Nanobody design against archaeal ribonuclease P protein component 2

The target is ribonuclease P protein component 2, from Archaea: MKITKSKKATIPAAHRDKKRYVLFEVLNADLGEKDFYFGFWIELLSFFGSKGLAEINPKIVLYKNNKAIVKCKRGKEVELIAGTAFIEKIRNKKVIINPLLTSGTIKTIKEFAGFDTTKRVENEEKLVKETKSVNKK

The starting nanobody and first template, numbered sequentially along its chain: QVKLQESGGGLVQPGGSLRLSCASSVPISKFIFMGWYRQAPGKQRELVAGIITPRDTRYADSVKGRFTISRDDAKNTVFLQMNSLTTEDTAVYYCNAKRSYRNRVYSYWGQGTQVTVSS

A model of the two together, with the target as the first chain:
Amino acid sequence: MKITKSKKATIPAAHRDKKRYVLFEVLNADLGEKDFYFGFWIELLSFFGSKGLAEINPKIVLYKNNKAIVKCKRGKEVELIAGTAFIEKIRNKKVIINPLLTSGTIKTIKEFAGFDTTKRVENEEKLVKETKSVNKK
Amino acid sequence: QVKLQESGGGLVQPGGSLRLSCASSVPISKFIFMGWYRQAPGKQRELVAGIITPRDTRYADSVKGRFTISRDDAKNTVFLQMNSLTTEDTAVYYCNAKRSYRNRVYSYWGQGTQVTVSS
């Protein structure tokens, strides 16, 4: 039995699961979360096919007030945006799916869209106060 | 700073043809998407046709086989060839372009051009 050692490559930091986030808004119709979630996936599958959709790997992270945060594989955000531009209906309602922002962090997207950023600041202030309270003499 | 200017609209009889143009003030190679939308009176704006590359085009079902979207990067212009027009095609036609730049996505709209199909 001959054991052959392969040339070992250094694993670059870029091999970590890297992702991008895109913020979309839904225009022309008010869609509920379940309608958007279901219809958006159907439209993307129809456009990209199973293989294309797997390569983009989009996931709806948050949907609220006709805005959606969608995660995808790094480097696929342009394809995702282009495909969503062709969506003309969701759940038989005419829509325009308008992209607003891309980012490597969900925090940037939430701050831009106004989602829950004040809760994090308030929680940090509360933790700091509690720590100071415990340490006071 | 990005400006889109539509032209080529007008009055045409049923069965006729028109060619719409959308001239961009910047190279259209910078856009990740360009498309034509239309809005009839009292109705919502809807996608008519979109283009990413010359081979990546999509059409609304109501216009497939009759309309052709194309782009000319040297002229910084997107075209919509509209054949076999019907009264249902009467609308203001808007050009749209999307650009991804420095982690922002910009969506630009022209002012629109009127298409009227009437005997």

Nothing here was measured in a lab: the structures are computed, and each effect is judged from a predicted interface.

Design 1. Asp56Leu, in the binder's CDR2, is predicted to be tolerated. The aspartate only grazes target Phe86, whereas the leucine rests against target Phe47. An aliphatic side chain is a natural partner for an aromatic ring, but this contact appears to add little. The template stays as it is.

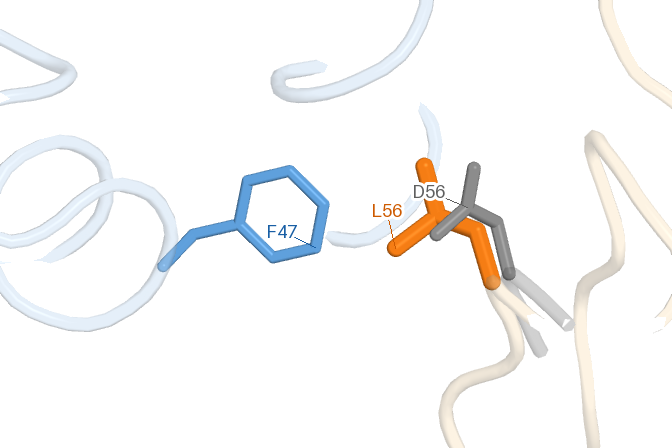
Asp56Leu beside target Phe47, with the old side chain in gray, the new one in orange and the target in blue. Here and below, any dashes link polar atoms that lie close in one sampled model; a bond that most other predictions lack is treated as absent in the text.

Design 2. Arg58Lys/Asn103Asp, in CDR2 and CDR3, is predicted to improve binding. Binder Arg58 lies against target Phe47 and Phe86. Lysine keeps the Phe86 contact, hydrogen-bonds to that residue's backbone and forms a salt bridge with target Glu43. At binder position 103, aspartate turns a hydrogen bond with target Arg20 into a salt bridge, retains the backbone pairing with target Thr102, and adds packing and another hydrogen bond there. Both edits make chemical sense, but their shares of the gain cannot be separated. This becomes the template.

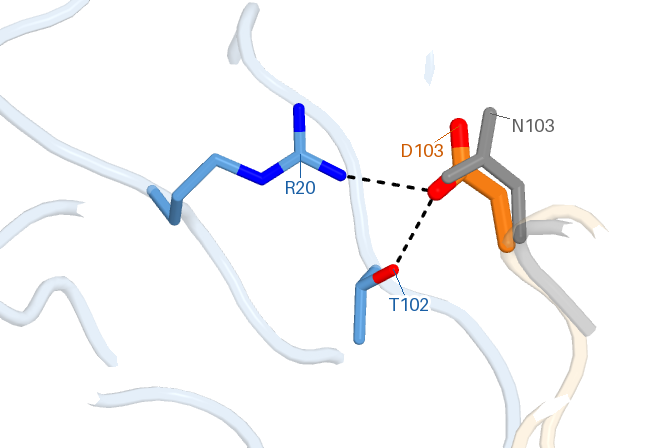
Asn103Asp with target Arg20 and Thr102, the old binder overlaid on the new pose.

Design 3. Lys58Gln/Lys98Gln, in CDR2 and CDR3, is predicted to impair binding severely. In the template, binder Lys58 engages target Glu43 and Phe86, while binder Lys98 lies against target Ala85 and Pro99. Glutamine is shorter and uncharged, so it could not maintain the salt bridge. However, the edited binder has no reliably modelled placement, leaving no new contacts to inspect and no way to assign blame. Neither edit is kept.

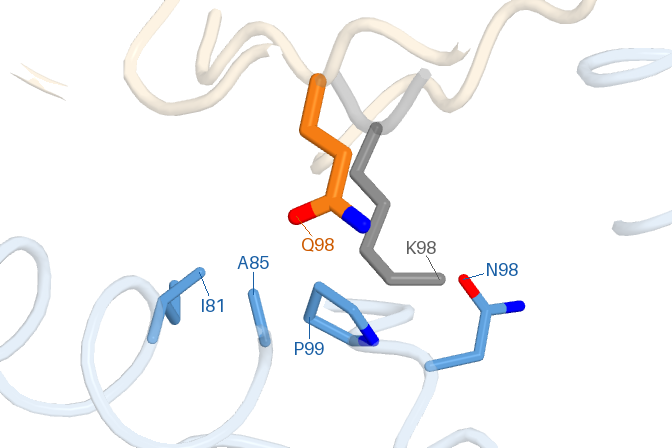
Lys98Gln with target Ile81, Ala85, Asn98 and Pro99.

Design 4. Tyr101Phe, in CDR3, is predicted to be damaging. The edit removes only a hydroxyl group, and neither ring touches the target consistently, so the contacts do not explain the loss. The hydroxyl might help the loop hold its shape, though that is a guess. The template retains tyrosine.

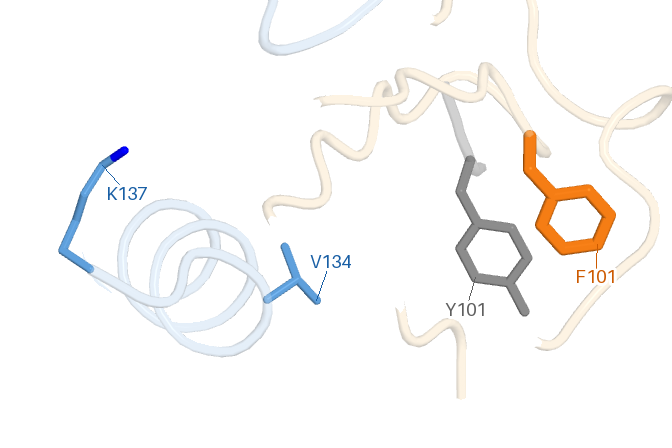
Tyr101Phe with target Val134 and Lys137.

Design 5. Arg102Gly, the next position in CDR3, is predicted to be tolerated. The arginine has no lasting contact with the target, and the glycine merely brushes target Thr102. Removing a long, charged side chain without penalty suggests that it contributes little to the interface. With nothing gained, the template is unchanged.

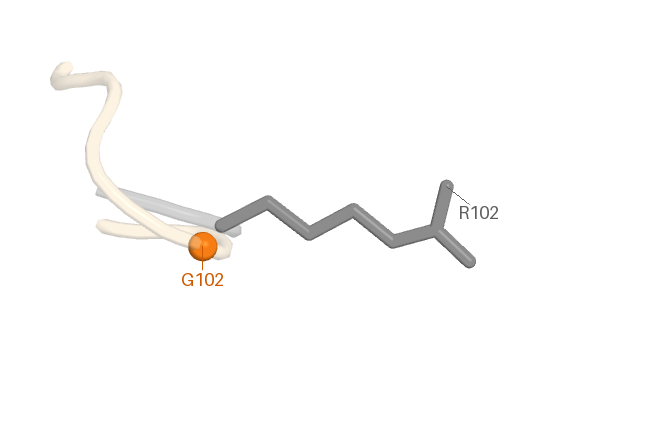
Arg102Gly, with no target residue near enough to be drawn.

Design 6. Ile52Thr, in CDR2, is predicted to leave binding about the same. Isoleucine sits against target Ala82 and Phe86, both in a helix, while the smaller, more polar threonine reaches only Phe86. Both side chains branch at the beta carbon, which may let threonine preserve the useful part of the packing. Isoleucine stays in the template.

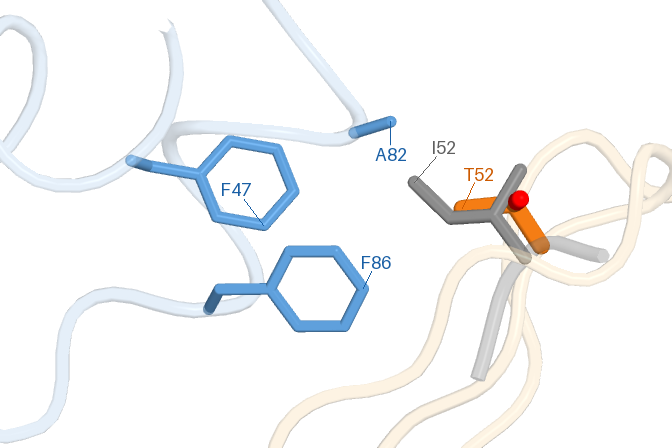
Ile52Thr with target Phe47, Ala82 and Phe86.

Design 7. Ile32Asp/Asp56Lys, in CDR1 and CDR2, is predicted to be tolerated. Binder Ile32 touches target Val78 and Ile81, and aspartate keeps only Val78. At binder position 56, lysine replaces a glancing contact with target Phe86 by lying along target Phe47 and hydrogen-bonding to its backbone. A small loss beside the hydrophobic helix may be offset by a small gain at Phe47, or neither may matter much. The pair is not carried forward.

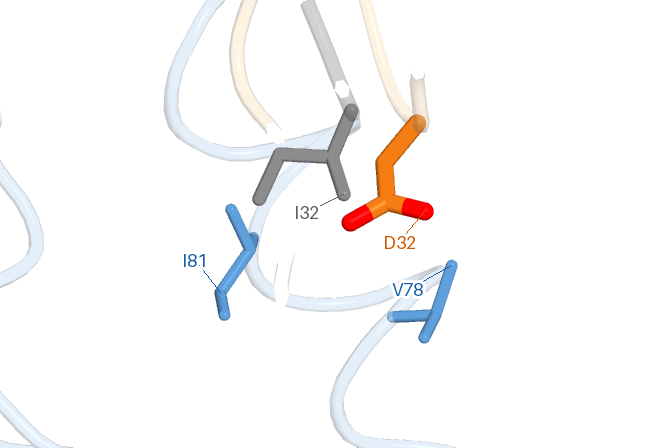
Ile32Asp with target Val78 and Ile81.

Design 8. Lys58Ala/Arg104Leu, in CDR2 and CDR3, is predicted to be highly damaging. Alanine still touches target Phe86, but cannot supply the lysine's hydrogen bond to that backbone or its salt bridge with target Glu43. The other edit looks benign, removing a positive charge near target Lys126 and placing leucine against target Leu101. Since design 3 also replaces binder Lys58, suspicion falls on that position, although neither design isolates it. The template stands.

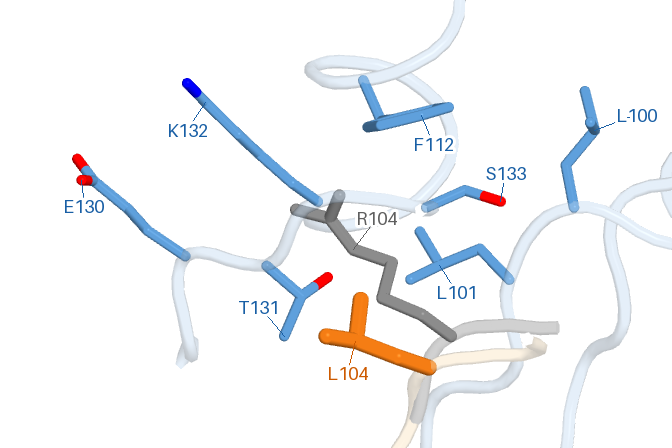
Arg104Leu with nearby target residues, including Leu100, Leu101 and Phe112.

Design 9. Asp56Ile/Lys98Leu/Arg102Gly, spanning CDR2 and CDR3, is predicted to be advantageous. Binder Ile56 settles against target Phe47, and binder Gly102 only skims target Thr102. Binder Leu98 keeps the lysine's contact with target Pro99 but gives up Ala85, while binder Ile32 gains a contact with target Ala82. The glycine alone and a similar hydrophobe at 56 were each neutral, making Leu98 a plausible contributor: it removes a charge from a nonpolar patch. That remains an inference, and all three edits enter the template together.

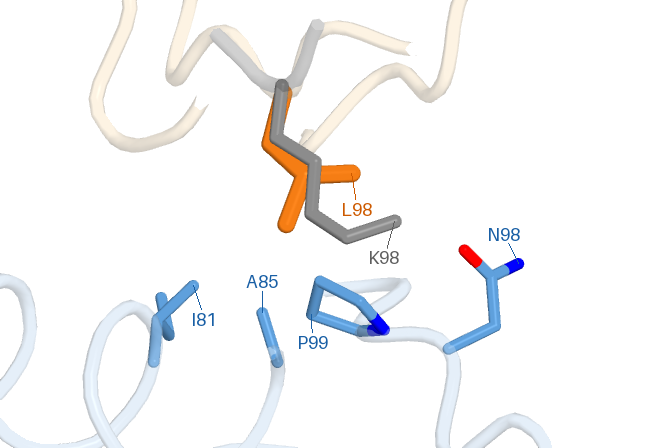
Lys98Leu with target Ile81, Ala85, Asn98 and Pro99.

Design 10. Ile56Tyr/Val105Tyr, in CDR2 and CDR3, is predicted to impair binding. Binder Tyr56 extends beyond target Phe47 to Phe48 and Glu79. Binder Tyr105 keeps the valine's packing with target Pro99 and Leu100 and its backbone pairing with Leu100, and also reaches target Ile81, Leu101 and Thr102. Elsewhere, binder Ile32 loses target Ile81 and Ala82, and binder Glu46 no longer packs against target Lys94. The bulky rings may win local contacts by disturbing the wider fit. Both edits are dropped.

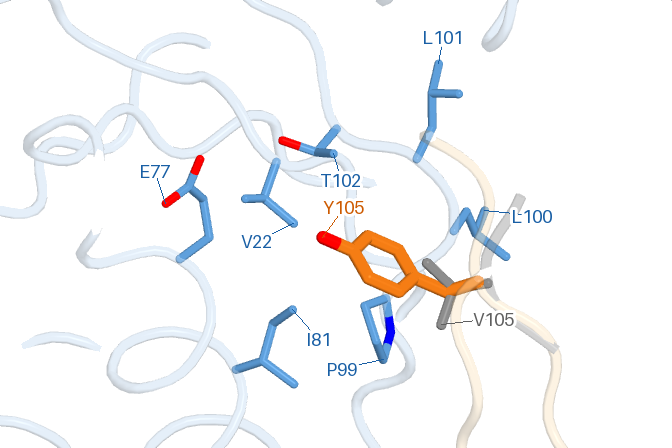
Val105Tyr with target residues including Ile81, Pro99, Leu100, Leu101 and Thr102, the old binder overlaid on the new pose.

Design 11. Phe33Thr, in CDR1, is predicted to improve binding. Phenylalanine lies against target Ala85 and Phe86, whereas threonine meets Ala82 and Phe86. Farther away, binder framework residue Asp61 gains a backbone hydrogen bond to target Glu88 and a salt bridge with target Lys89. The smaller side chain probably lets the binder settle differently against the helix and the loop after it. Binder Lys58 loses its salt bridge with target Glu43, so that bridge seems dispensable. This design is the new template.

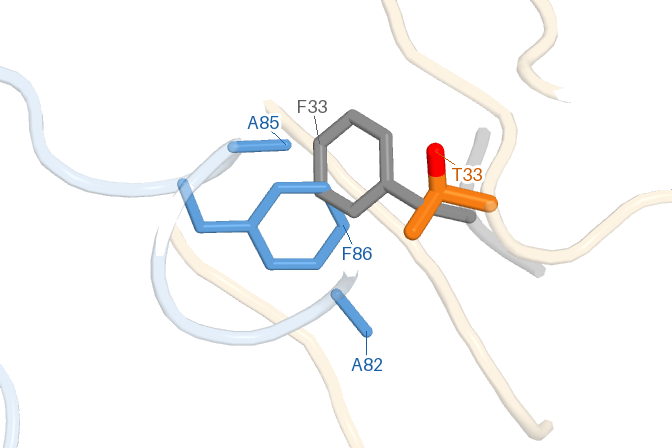
Phe33Thr with target Ala82, Ala85 and Phe86.

Design 12. Leu98Phe/Asp103Gln, both in CDR3, is predicted to be damaging. Phenylalanine adds target Ala85 to the leucine's contact with Pro99. Glutamine preserves the backbone pairing with target Thr102, but loses the aspartate's other contacts there and its salt bridge with target Arg20. Either crowding by the ring or the loss of polar contacts could be responsible. The template keeps leucine and aspartate.

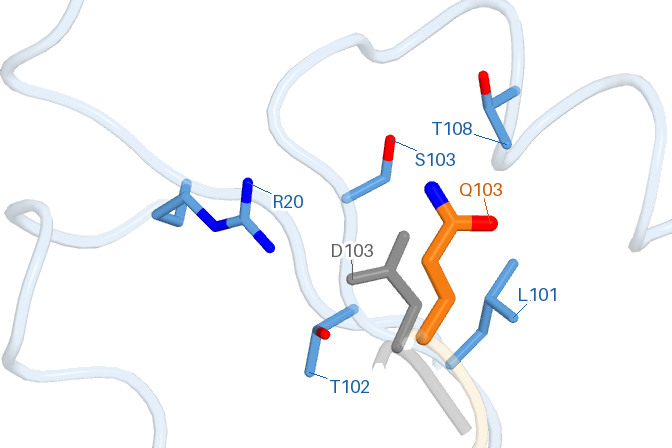
Asp103Gln with nearby target residues, including Arg20, Leu101 and Thr102.

Design 13. Ile56Leu, in CDR2, is predicted to be tolerated. In the current template the isoleucine only just reaches target Phe47, and its isomer leucine sits more fully against the ring. As in design 1, closer contact here brings no clear benefit, suggesting a permissive position. The template is unchanged.

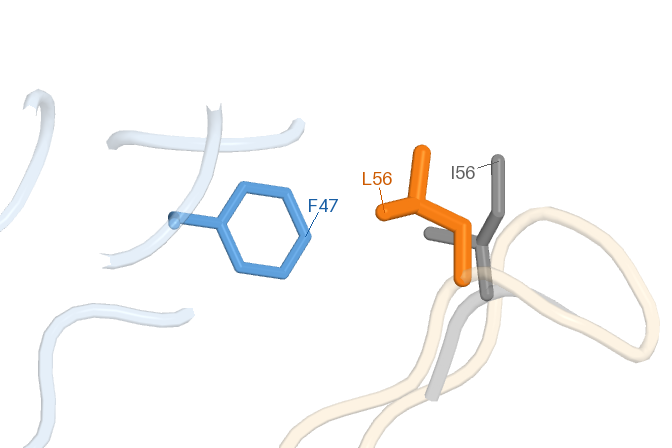
Ile56Leu beside target Phe47.

Design 14. Thr33Phe/Lys58Ser, in CDR1 and CDR2, is predicted to impair binding sharply. The restored phenylalanine trades target Ala82 for Ala85 while keeping Phe86. Binder Ile32 also loses Ala82, and binder Asp61 loses its bonds to target Glu88 and Lys89, undoing the gains of design 11. Serine still touches target Phe86 but no longer bonds to its backbone. The reversal at 33 probably explains part of the loss, and its size suggests that shortening binder residue 58 adds to it. Neither edit is adopted.

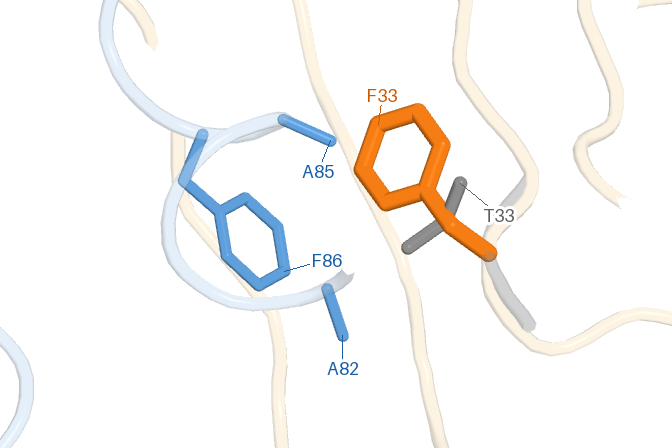
Thr33Phe with target Ala82, Ala85 and Phe86.

Design 15. Asp103His, in CDR3, is predicted to have little effect. Like the glutamine of design 12, histidine keeps only the backbone pairing with target Thr102 and gives up the salt bridge with target Arg20. Meanwhile, binder Lys58 regains its bridge to target Glu43 and touches target Phe47, which may compensate. The Arg20 bridge thus appears optional, shifting some suspicion in design 12 toward binder Phe98. Aspartate remains in the template.

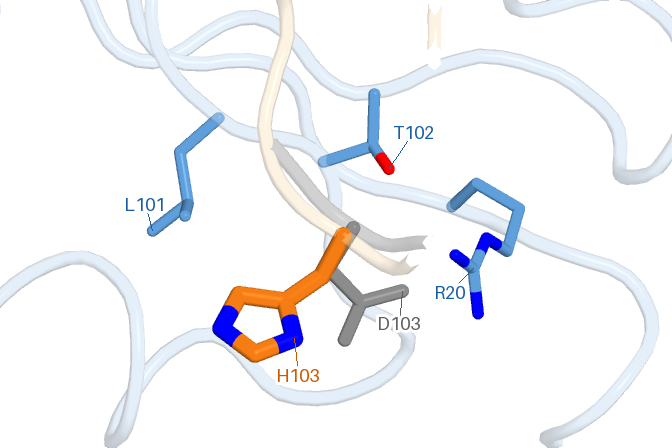
Asp103His with target Arg20, Leu101 and Thr102.

Design 16. Ile52Val/Ser107Tyr, in CDR2 and CDR3, is predicted to be very damaging. Binder Ile52 now spans target Phe47, Ala82 and Phe86, of which valine keeps only Phe86. Binder Ser107 hardly meets target Asn98, whereas tyrosine hydrogen-bonds to it and lies against both it and Pro99. Elsewhere, binder Leu47 loses target Glu88, binder Lys58 loses its bond to the target Phe86 backbone, and binder Asp61 loses target Lys89. Threonine was tolerated at 52 in an earlier template, so the new ring may be pushing the binder out of position, though the edits are not separated. The template is retained.

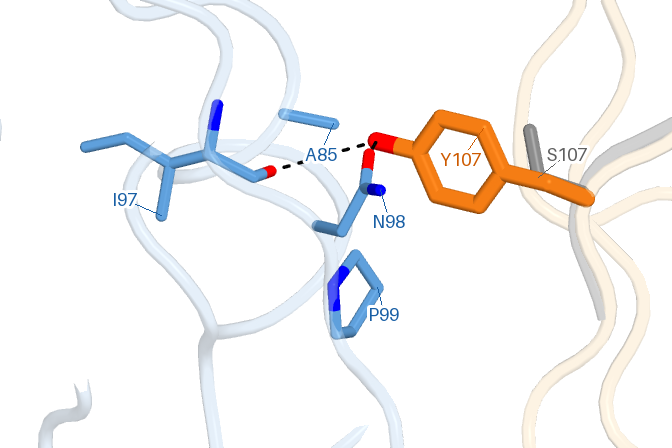
Ser107Tyr with target Ala85, Ile97, Asn98 and Pro99.

Design 17. Tyr108Phe, in CDR3, is predicted to be tolerated. The tyrosine makes no consistent contact with the target, and phenylalanine only brushes target Asn135. This hydroxyl seems expendable, unlike the one on binder Tyr101. The edit is not taken up.

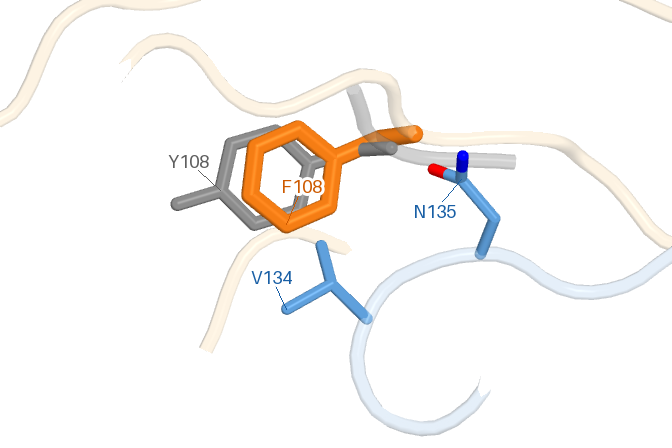
Tyr108Phe with target Val134 and Asn135.

The best overall is design 11, which carries Phe33Thr/Asp56Ile/Arg58Lys/Lys98Leu/Arg102Gly/Asn103Asp. It is predicted to bind far better than the starting nanobody, with a confidently modelled interface.

Its sequence is: QVKLQESGGGLVQPGGSLRLSCASSVPISKFITMGWYRQAPGKQRELVAGIITPRITKYADSVKGRFTISRDDAKNTVFLQMNSLTTEDTAVYYCNALRSYGDRVYSYWGQGTQVTVSS

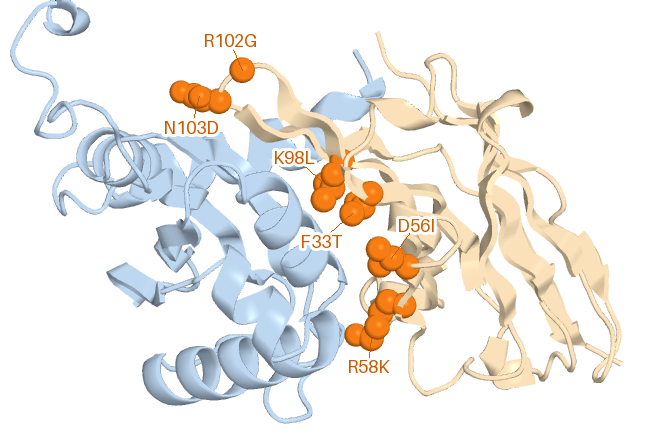
The whole final complex, with the target in pale blue, the binder in pale orange and the side chains that differ from the start as orange spheres.

The predictions favor a binder that fits closely around the target helix bearing Ile81, Ala82 and Phe86. Binder Ile32, Thr33, Leu47, Ile52 and Lys58 cover this surface. The clearest single preference is for small threonine over phenylalanine at 33. At 58 the predictions favor lysine, long enough to lie against target Phe86 and bond to its backbone. Every design that shortens it suffers a large predicted loss, although each carries a second edit.

On the target strand from Pro99 to Thr102, the predictions favor moderate-sized hydrophobes at binder positions 98 and 105, with backbone pairing from 103 and 105. Aspartate at 103 complements target Arg20, but histidine serves about as well. The binder's framework completes the interface, with Tyr37 and Arg45 against target Ile96, Gln44 and Arg45 at target Asn28, and salt bridges from Glu46 and Asp61 to target Lys94 and Lys89. These framework positions were never edited, so their preferences are unknown.

Binder positions 56, 102 and 108 appear forgiving of the single edits tried. The predictions argue against removing the hydroxyl of binder Tyr101 and, more tentatively, against aromatic rings at 98, 105 or 107, where extra local contacts accompany poorer predicted binding.